The target was endoribonuclease YbeY from Bacillota.

Target sequence: MNDVKIYFENETDTTIDAAILDNMKRVIEKTVAEEYDGRSFEVSVTIVTNDKIRALNAEYRGKDAPTDVLSFPMDEFDDTSHVEPLGDVVISIERAKKQAEEYGHSLMRELCFLTAHSTLHLLGYDHENGDEERLIMEQKQEDILKSLNITRDI

Starting minibinder sequence: MSKLDIRLRARQTLKEKREDDGDDDEEIEEVFYRLLRLLAEAANGNESAERRIESYYEEFMRLAQ

Every structure and binding outcome described here was computed rather than measured.

## Design 1: four charged positions

Swapping the binder's Asp5 to Pro, Arg7 to Ala, Arg11 to Lys and Arg37 to Lys gave a design predicted to bind far worse than the starting sequence, which remained the template. All four original residues had formed salt bridges with the target: Asp5 with Lys52, Arg7 and Arg11 with Asp88, and Arg37 with Glu42. The variant could not be placed reliably. Weaker pairing with Asp88 and a proline in the first helix were plausible causes, but no single swap could be blamed.

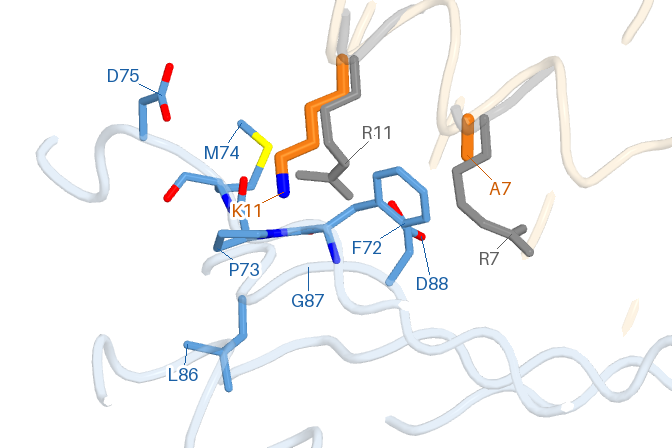
Arg11 to Lys and Arg7 to Ala, overlaid on the template's pose near target Phe72, Met74 and Asp88, with old side chains gray, new ones orange and target residues blue. Dashes in these pictures mark polar contacts in a single prediction; the discussion ignores those that don't recur across predictions.

## Design 2: swaps in both helices

Lys3 to Val, Leu8 to Pro, Phe32 to Gln and Arg37 to Glu were together computed to be strongly unfavorable. In the template, Leu8 lay against the target's Leu56, Tyr60, Phe72 and Asp88, Phe32 touched its Met74, and Lys3 and Arg37 paired with its Glu9 and Glu42. No trustworthy binding mode emerged, leaving a disrupted helix, lost hydrophobic contact and mismatched charge all possible.

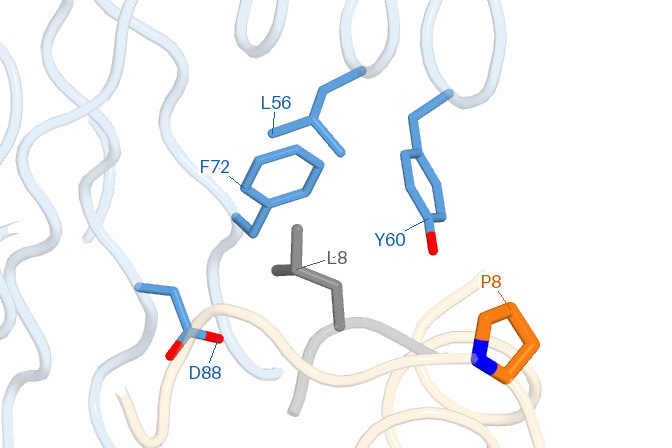
Leu8 to Pro, overlaid on the template's pose among target Leu56, Tyr60, Phe72 and Asp88.

## Design 3: position 37

Arg37 to Asn, in the second helix, was predicted to be neutral and was not kept. The salt bridge to target Glu42 disappeared and the asparagine found no lasting partner, which suggested that this ion pair contributed little.

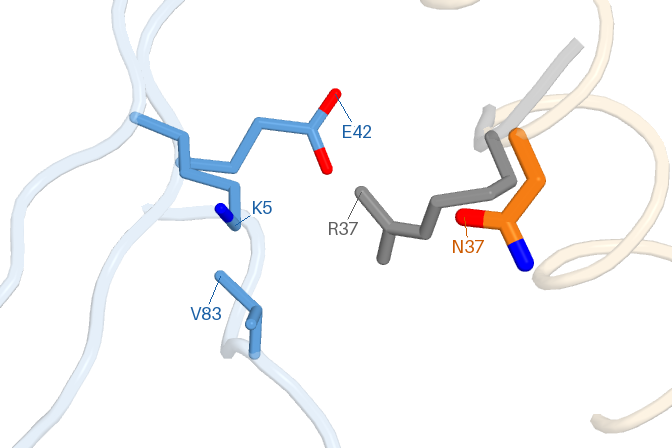
Arg37 to Asn near target Lys5, Glu42 and Val83.

## Design 4: position 9

The calculation was indifferent to Arg9 to His in the first helix, so the template stood. A salt bridge with target Glu59 gave way to a backbone hydrogen bond with target Tyr60, while binder Arg7 gained a hydrogen bond to target Tyr7. The gains may have offset the loss.

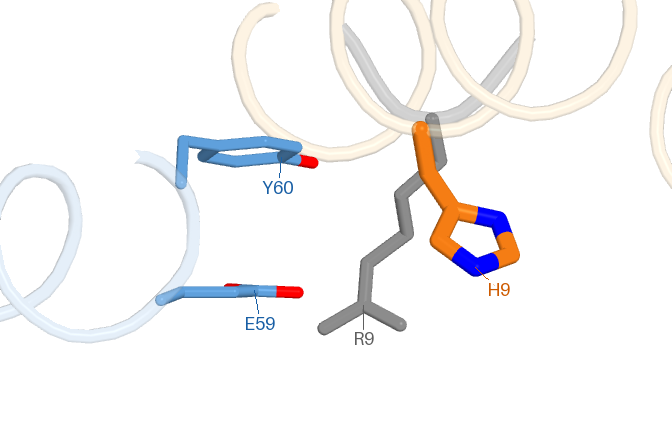
Arg9 to His beside target Glu59 and Tyr60.

## Design 5: along the first helix

The combination of Asp5 to Asn, Arg7 to Glu, Arg11 to Asn and Glu19 to Gln was heavily disfavored by the calculation and was discarded. It removed the charges that had paired with target Lys52 and Asp88, whereas binder Glu19 had no regular partner to lose. A glutamate at position 7 might have repelled Asp88, but with no dependable model of the complex and four simultaneous swaps, that remained a guess.

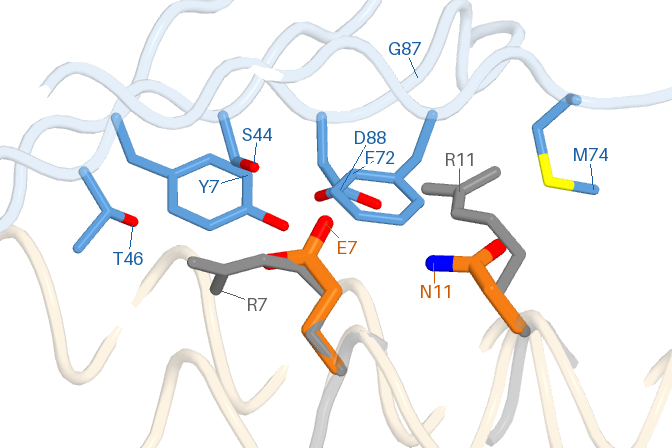
Arg11 to Asn and Arg7 to Glu, overlaid on the template's pose near target Ser44, Phe72, Met74 and Asp88.

## Design 6: position 5

With Asp5 to Met alone, the design was predicted to bind worse, and aspartate stayed. Methionine rested against target Lys52 and Leu56, and binder Arg18 picked up contact with target Phe77, but the salt bridge to Lys52 was gone. Near the start of the first helix, a complementary charge was apparently worth more than added nonpolar contact.

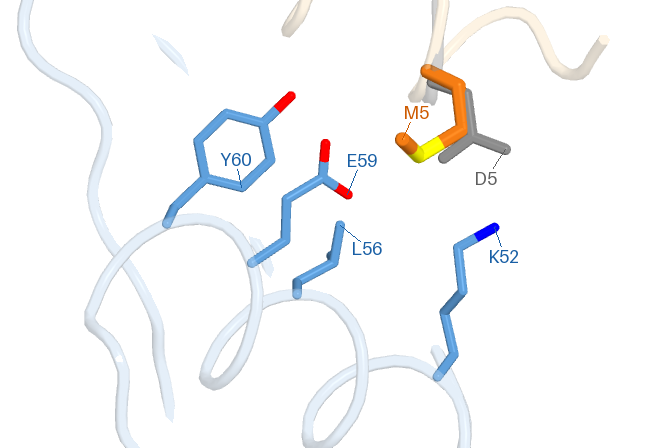
Asp5 to Met near target Lys52, Leu56, Glu59 and Tyr60.

## Design 7: position 30

Glu30 to Gln was level with the template by the score and was not adopted. Neither side chain engaged the target consistently from this spot on the second helix, so the charge probably mattered little.

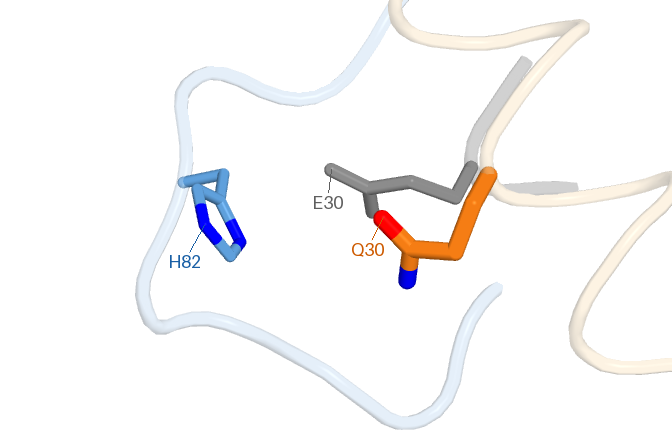
Glu30 to Gln with target His82.

## Design 8: position 15

Lys15 to Arg was computed to make no real difference, leaving the template unchanged. Lysine had leaned on target Asp75, and arginine formed a salt bridge with it. Binder Arg11 also gained a hydrogen bond to the backbone of target Phe72, and binder Asn44 met target Tyr7. The contacts did not explain why these additions brought no benefit.

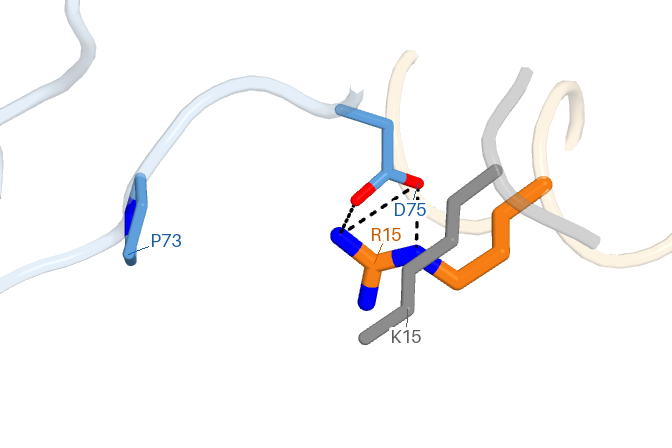
Lys15 to Arg beside target Pro73 and Asp75.

## Design 9: position 3

Lys3 to His was predicted to be beneficial, and this design became the template. At the start of the first helix, histidine stayed against target Glu9 but replaced the salt bridge with a hydrogen bond. Elsewhere, binder Arg9 gained a backbone hydrogen bond to target Tyr60, binder Asn44 reached target Tyr7, and binder Tyr33 left target Pro85. The compact ring may have suited the strand carrying Glu9 better than a long, flexible lysine, or let the binder settle differently.

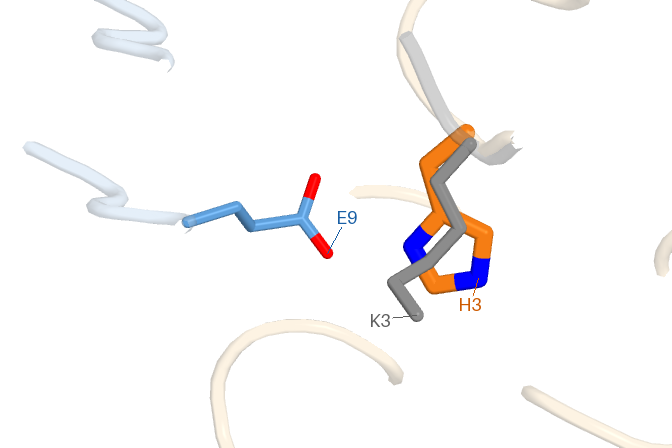
Lys3 to His beside target Glu9.

## Design 10: position 33

On the His3 template, Tyr33 to Arg was neither favored nor disfavored by the calculation, and the template stood. Tyrosine had lain against target Phe77 and His82, whereas arginine paired with Asp78 in the same target loop. Aromatic contact and an ion pair seemed a roughly even trade.

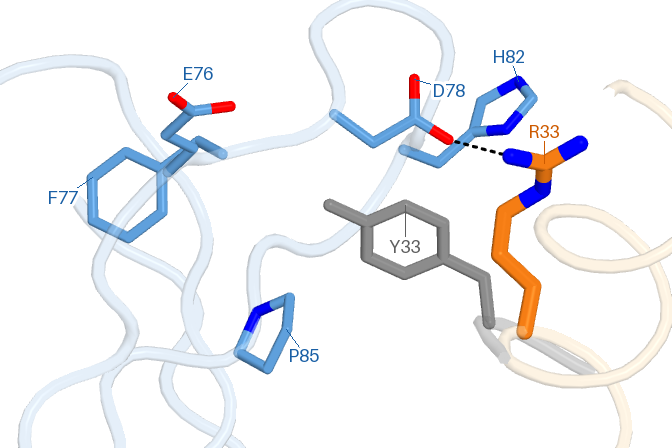
Tyr33 to Arg near target Phe77, Asp78 and His82.

## Design 11: the N-terminus and second helix

Ser2 to Thr, Glu29 to Asn, Tyr33 to Arg and Asn44 to Glu together made a design that was superior by the score, and all four entered the template. Thr2 kept serine's hydrogen bond to target Glu11, packed against that residue and added a hydrogen bond to target Lys52. Glu44 preserved the contact with target Tyr7 and formed a salt bridge with target Lys5. Asn29 grazed target Phe77, where glutamate had had no stable partner, and Arg33 lay on Phe77 without tyrosine's contact to target His82.

Since Tyr33 to Arg alone had been neutral, the gain probably required at least one of the other swaps, though their shares could not be separated.

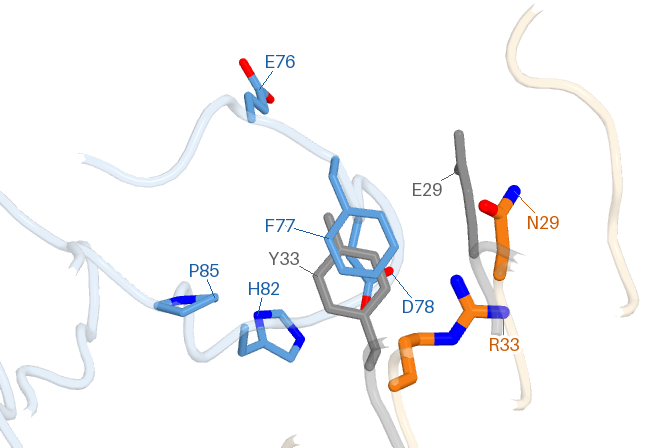
Tyr33 to Arg and Glu29 to Asn near target Glu76, Phe77, Asp78 and His82.

## Design 12: position 7

Arg7 to His was predicted to be severely deleterious and was dropped. In this template, arginine formed salt bridges with target Glu9 and Asp88 and a hydrogen bond with target Thr46. Histidine touched and hydrogen-bonded only Asp88. The second helix suffered too, as Ala43 lost target Tyr7 and Glu44 lost its bridge to target Lys5. Spanning these acidic strands appeared to need a reach and charge that a short, mostly neutral histidine lacked.

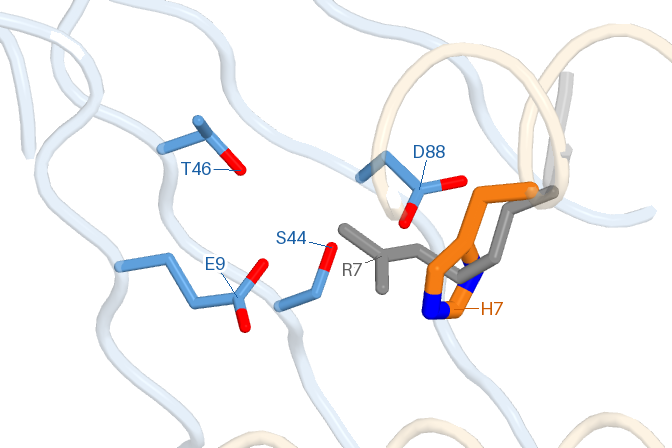
Arg7 to His among target Glu9, Ser44, Thr46 and Asp88.

## Design 13: position 14

Leu14 to Tyr left predicted binding about the same and was not carried forward. Leucine had only brushed target Phe77, while tyrosine made fuller contact, and binder Arg18 gained a hydrogen bond to the backbone of target Glu76. Extra contact with this loop seemed to be worth little.

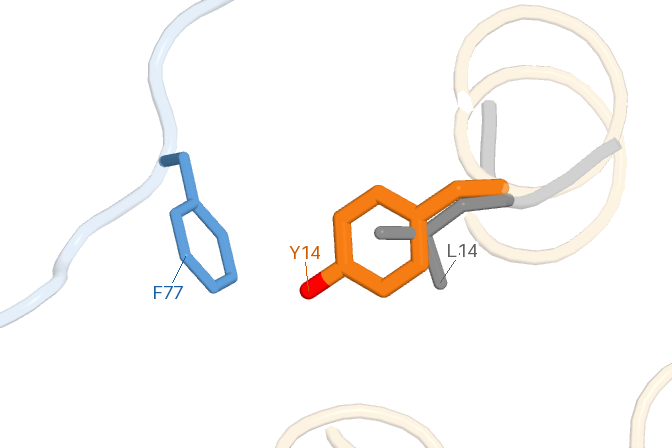
Leu14 to Tyr beside target Phe77.

## Design 14: position 40

The calculation disfavored Ala40 to Ile, so alanine was retained. From the second helix, alanine sat against target Tyr7, and isoleucine kept that contact while extending to target Glu42. The branched side chain may have crowded a close fit or shielded the carboxylate from water without offering it a polar partner.

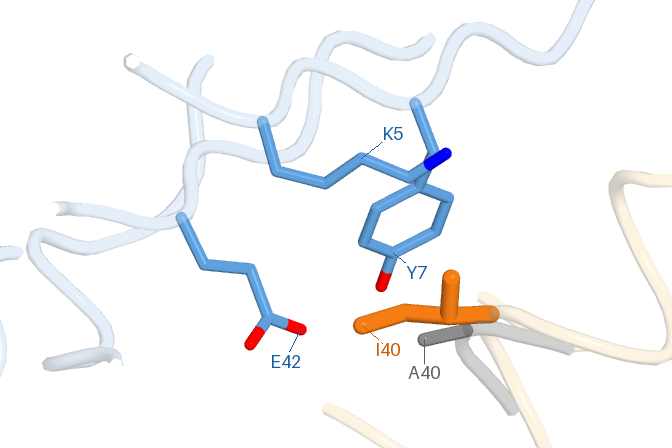
Ala40 to Ile near target Lys5, Tyr7 and Glu42.

## Design 15: position 11

Arg11 to Asn gave a design predicted to bind better, which became the template. Arginine had bridged to target Asp88 and hydrogen-bonded to the backbone of target Phe72. Asparagine bonded instead to the backbone of target Pro73 and stayed against target Met74. Binder Lys15 gained a hydrogen bond to that same Pro73 backbone and a salt bridge to target Asp75, and binder Arg7 gained a hydrogen bond to target Ser44, although binder Ala43 lost target Tyr7.

The shorter side chain may have let the target loop fit more closely, while Arg7 still satisfied Asp88. The same swap had been part of design 5, a reminder that a group's outcome said little about any one member.

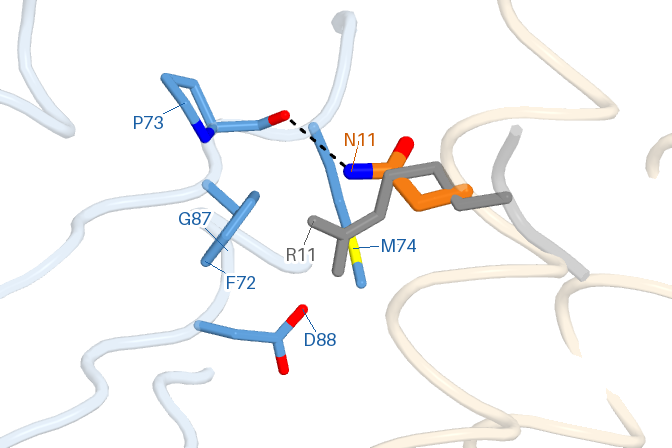
Arg11 to Asn near target Phe72, Pro73, Met74 and Asp88.

## Design 16: position 43

On the Asn11 template, Ala43 to Gly was predicted to be neutral and was not kept. Removing the methyl group reduced the contact with target Glu9 to a glancing one, so that contact was probably minor.

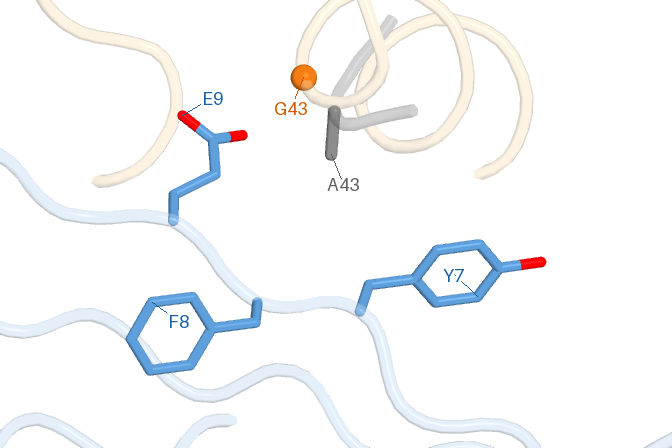
Ala43 to Gly near target Tyr7, Phe8 and Glu9.

## Design 17: position 16

Glu16 to Gln was neither superior nor inferior by the score, and glutamate remained. This fitted a first-helix position where neither residue made persistent contact with the target.

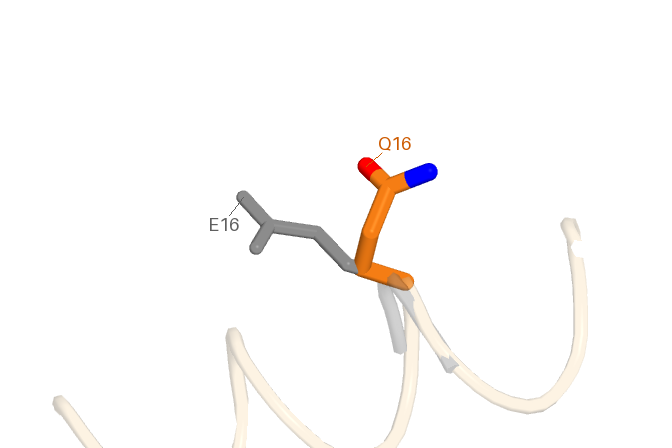
Glu16 to Gln, with no target residue near enough to be drawn.

## Design 18: position 12

Swapping Gln12 to Glu had no appreciable computed effect, and the template was retained. Both side chains lay against target Tyr60, suggesting that their shared shape counted for more than charge. A new salt bridge between binder Arg33 and target Asp79 brought no evident advantage.

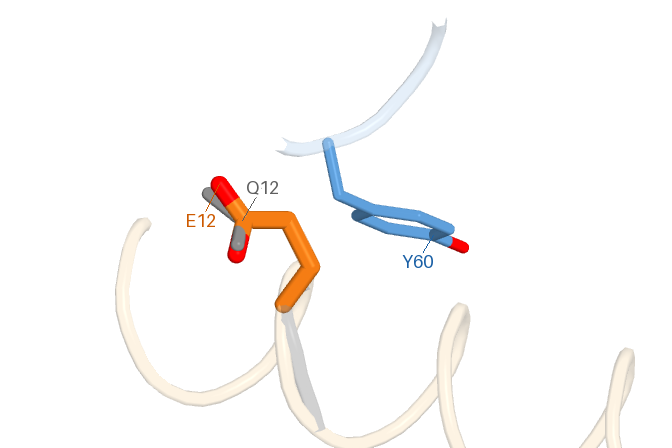
Gln12 to Glu beside target Tyr60.

## Design 19: position 8

Leu8 to Phe was computed to be highly unfavorable, and leucine stayed. The ring kept leucine's contacts with target Leu56, Tyr60, Phe72 and Asp88 and also reached Val90. However, binder Arg7 no longer packed against target Asp88, Asn11 lost its hydrogen bond to target Pro73, and Lys15 lost its bridge to target Asp75. Binder Arg37 gained a hydrogen bond to target Tyr7 but came near the like charge of target Lys5. The larger residue probably shifted the helix enough to disturb the polar contacts along it.

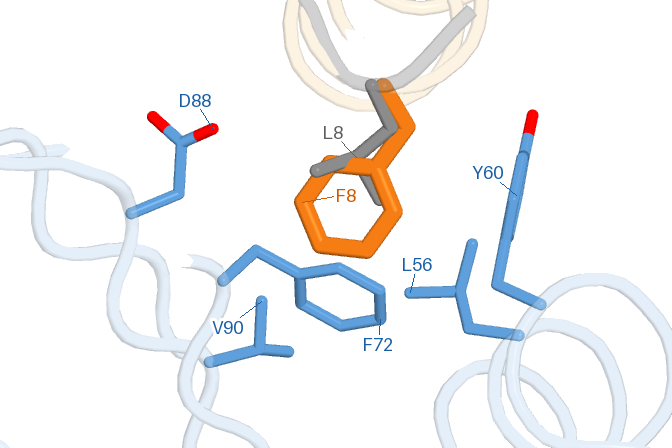
Leu8 to Phe among target Leu56, Tyr60, Phe72, Asp88 and Val90.

## The resulting binder

Design 15 was the best overall and was predicted to bind far better than the start. It carried Ser2 to Thr, Lys3 to His, Arg11 to Asn, Glu29 to Asn, Tyr33 to Arg and Asn44 to Glu.

Final sequence: MTHLDIRLRANQTLKEKREDDGDDDEEINEVFRRLLRLLAEAAEGNESAERRIESYYEEFMRLAQ

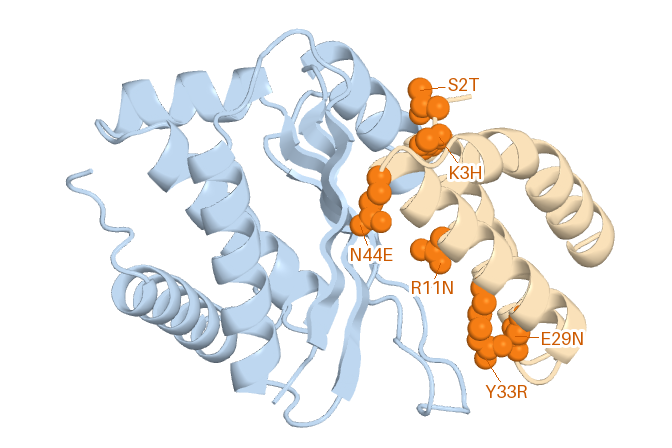
The whole final complex, with the target pale blue, the binder pale orange and the side chains that differ from the start as orange spheres.

## What the predictions favored against YbeY

The binder's first helix carried most of the modelled interface. The predictions favored a long, positive arginine at position 7 for target Asp88, leucine at 8 for the patch around target Leu56, Tyr60 and Phe72, and an acid at 5 for target Lys52. Compact hydrogen-bonding residues were preferred over the original long cations at two sites: His3 against target Glu9, and Asn11 against the backbone of target Pro73. Binder Leu4 covered target Thr46 and Val90 but was never varied.

On the second helix, the predictions favored a small residue at position 40 against target Tyr7. Binder Phe32 and Leu36 supplied hydrophobic contact around target Met74, though neither was tested alone, and Asn29, Arg33 and Glu44, with the N-terminal Thr2, were favored only as a set. Binder positions 9, 12, 14, 15, 16, 30, 33, 37 and 43 tolerated the single swaps tried.

The calculations argued against adding bulk at positions 8 or 40, shortening Arg7, or trading Asp5 for a hydrophobic residue. Proline in the first helix was also suspect, although it appeared only alongside other swaps. Extra contacts often brought no predicted gain, and preserving the fit around binder Arg7 and Leu8 seemed to matter most.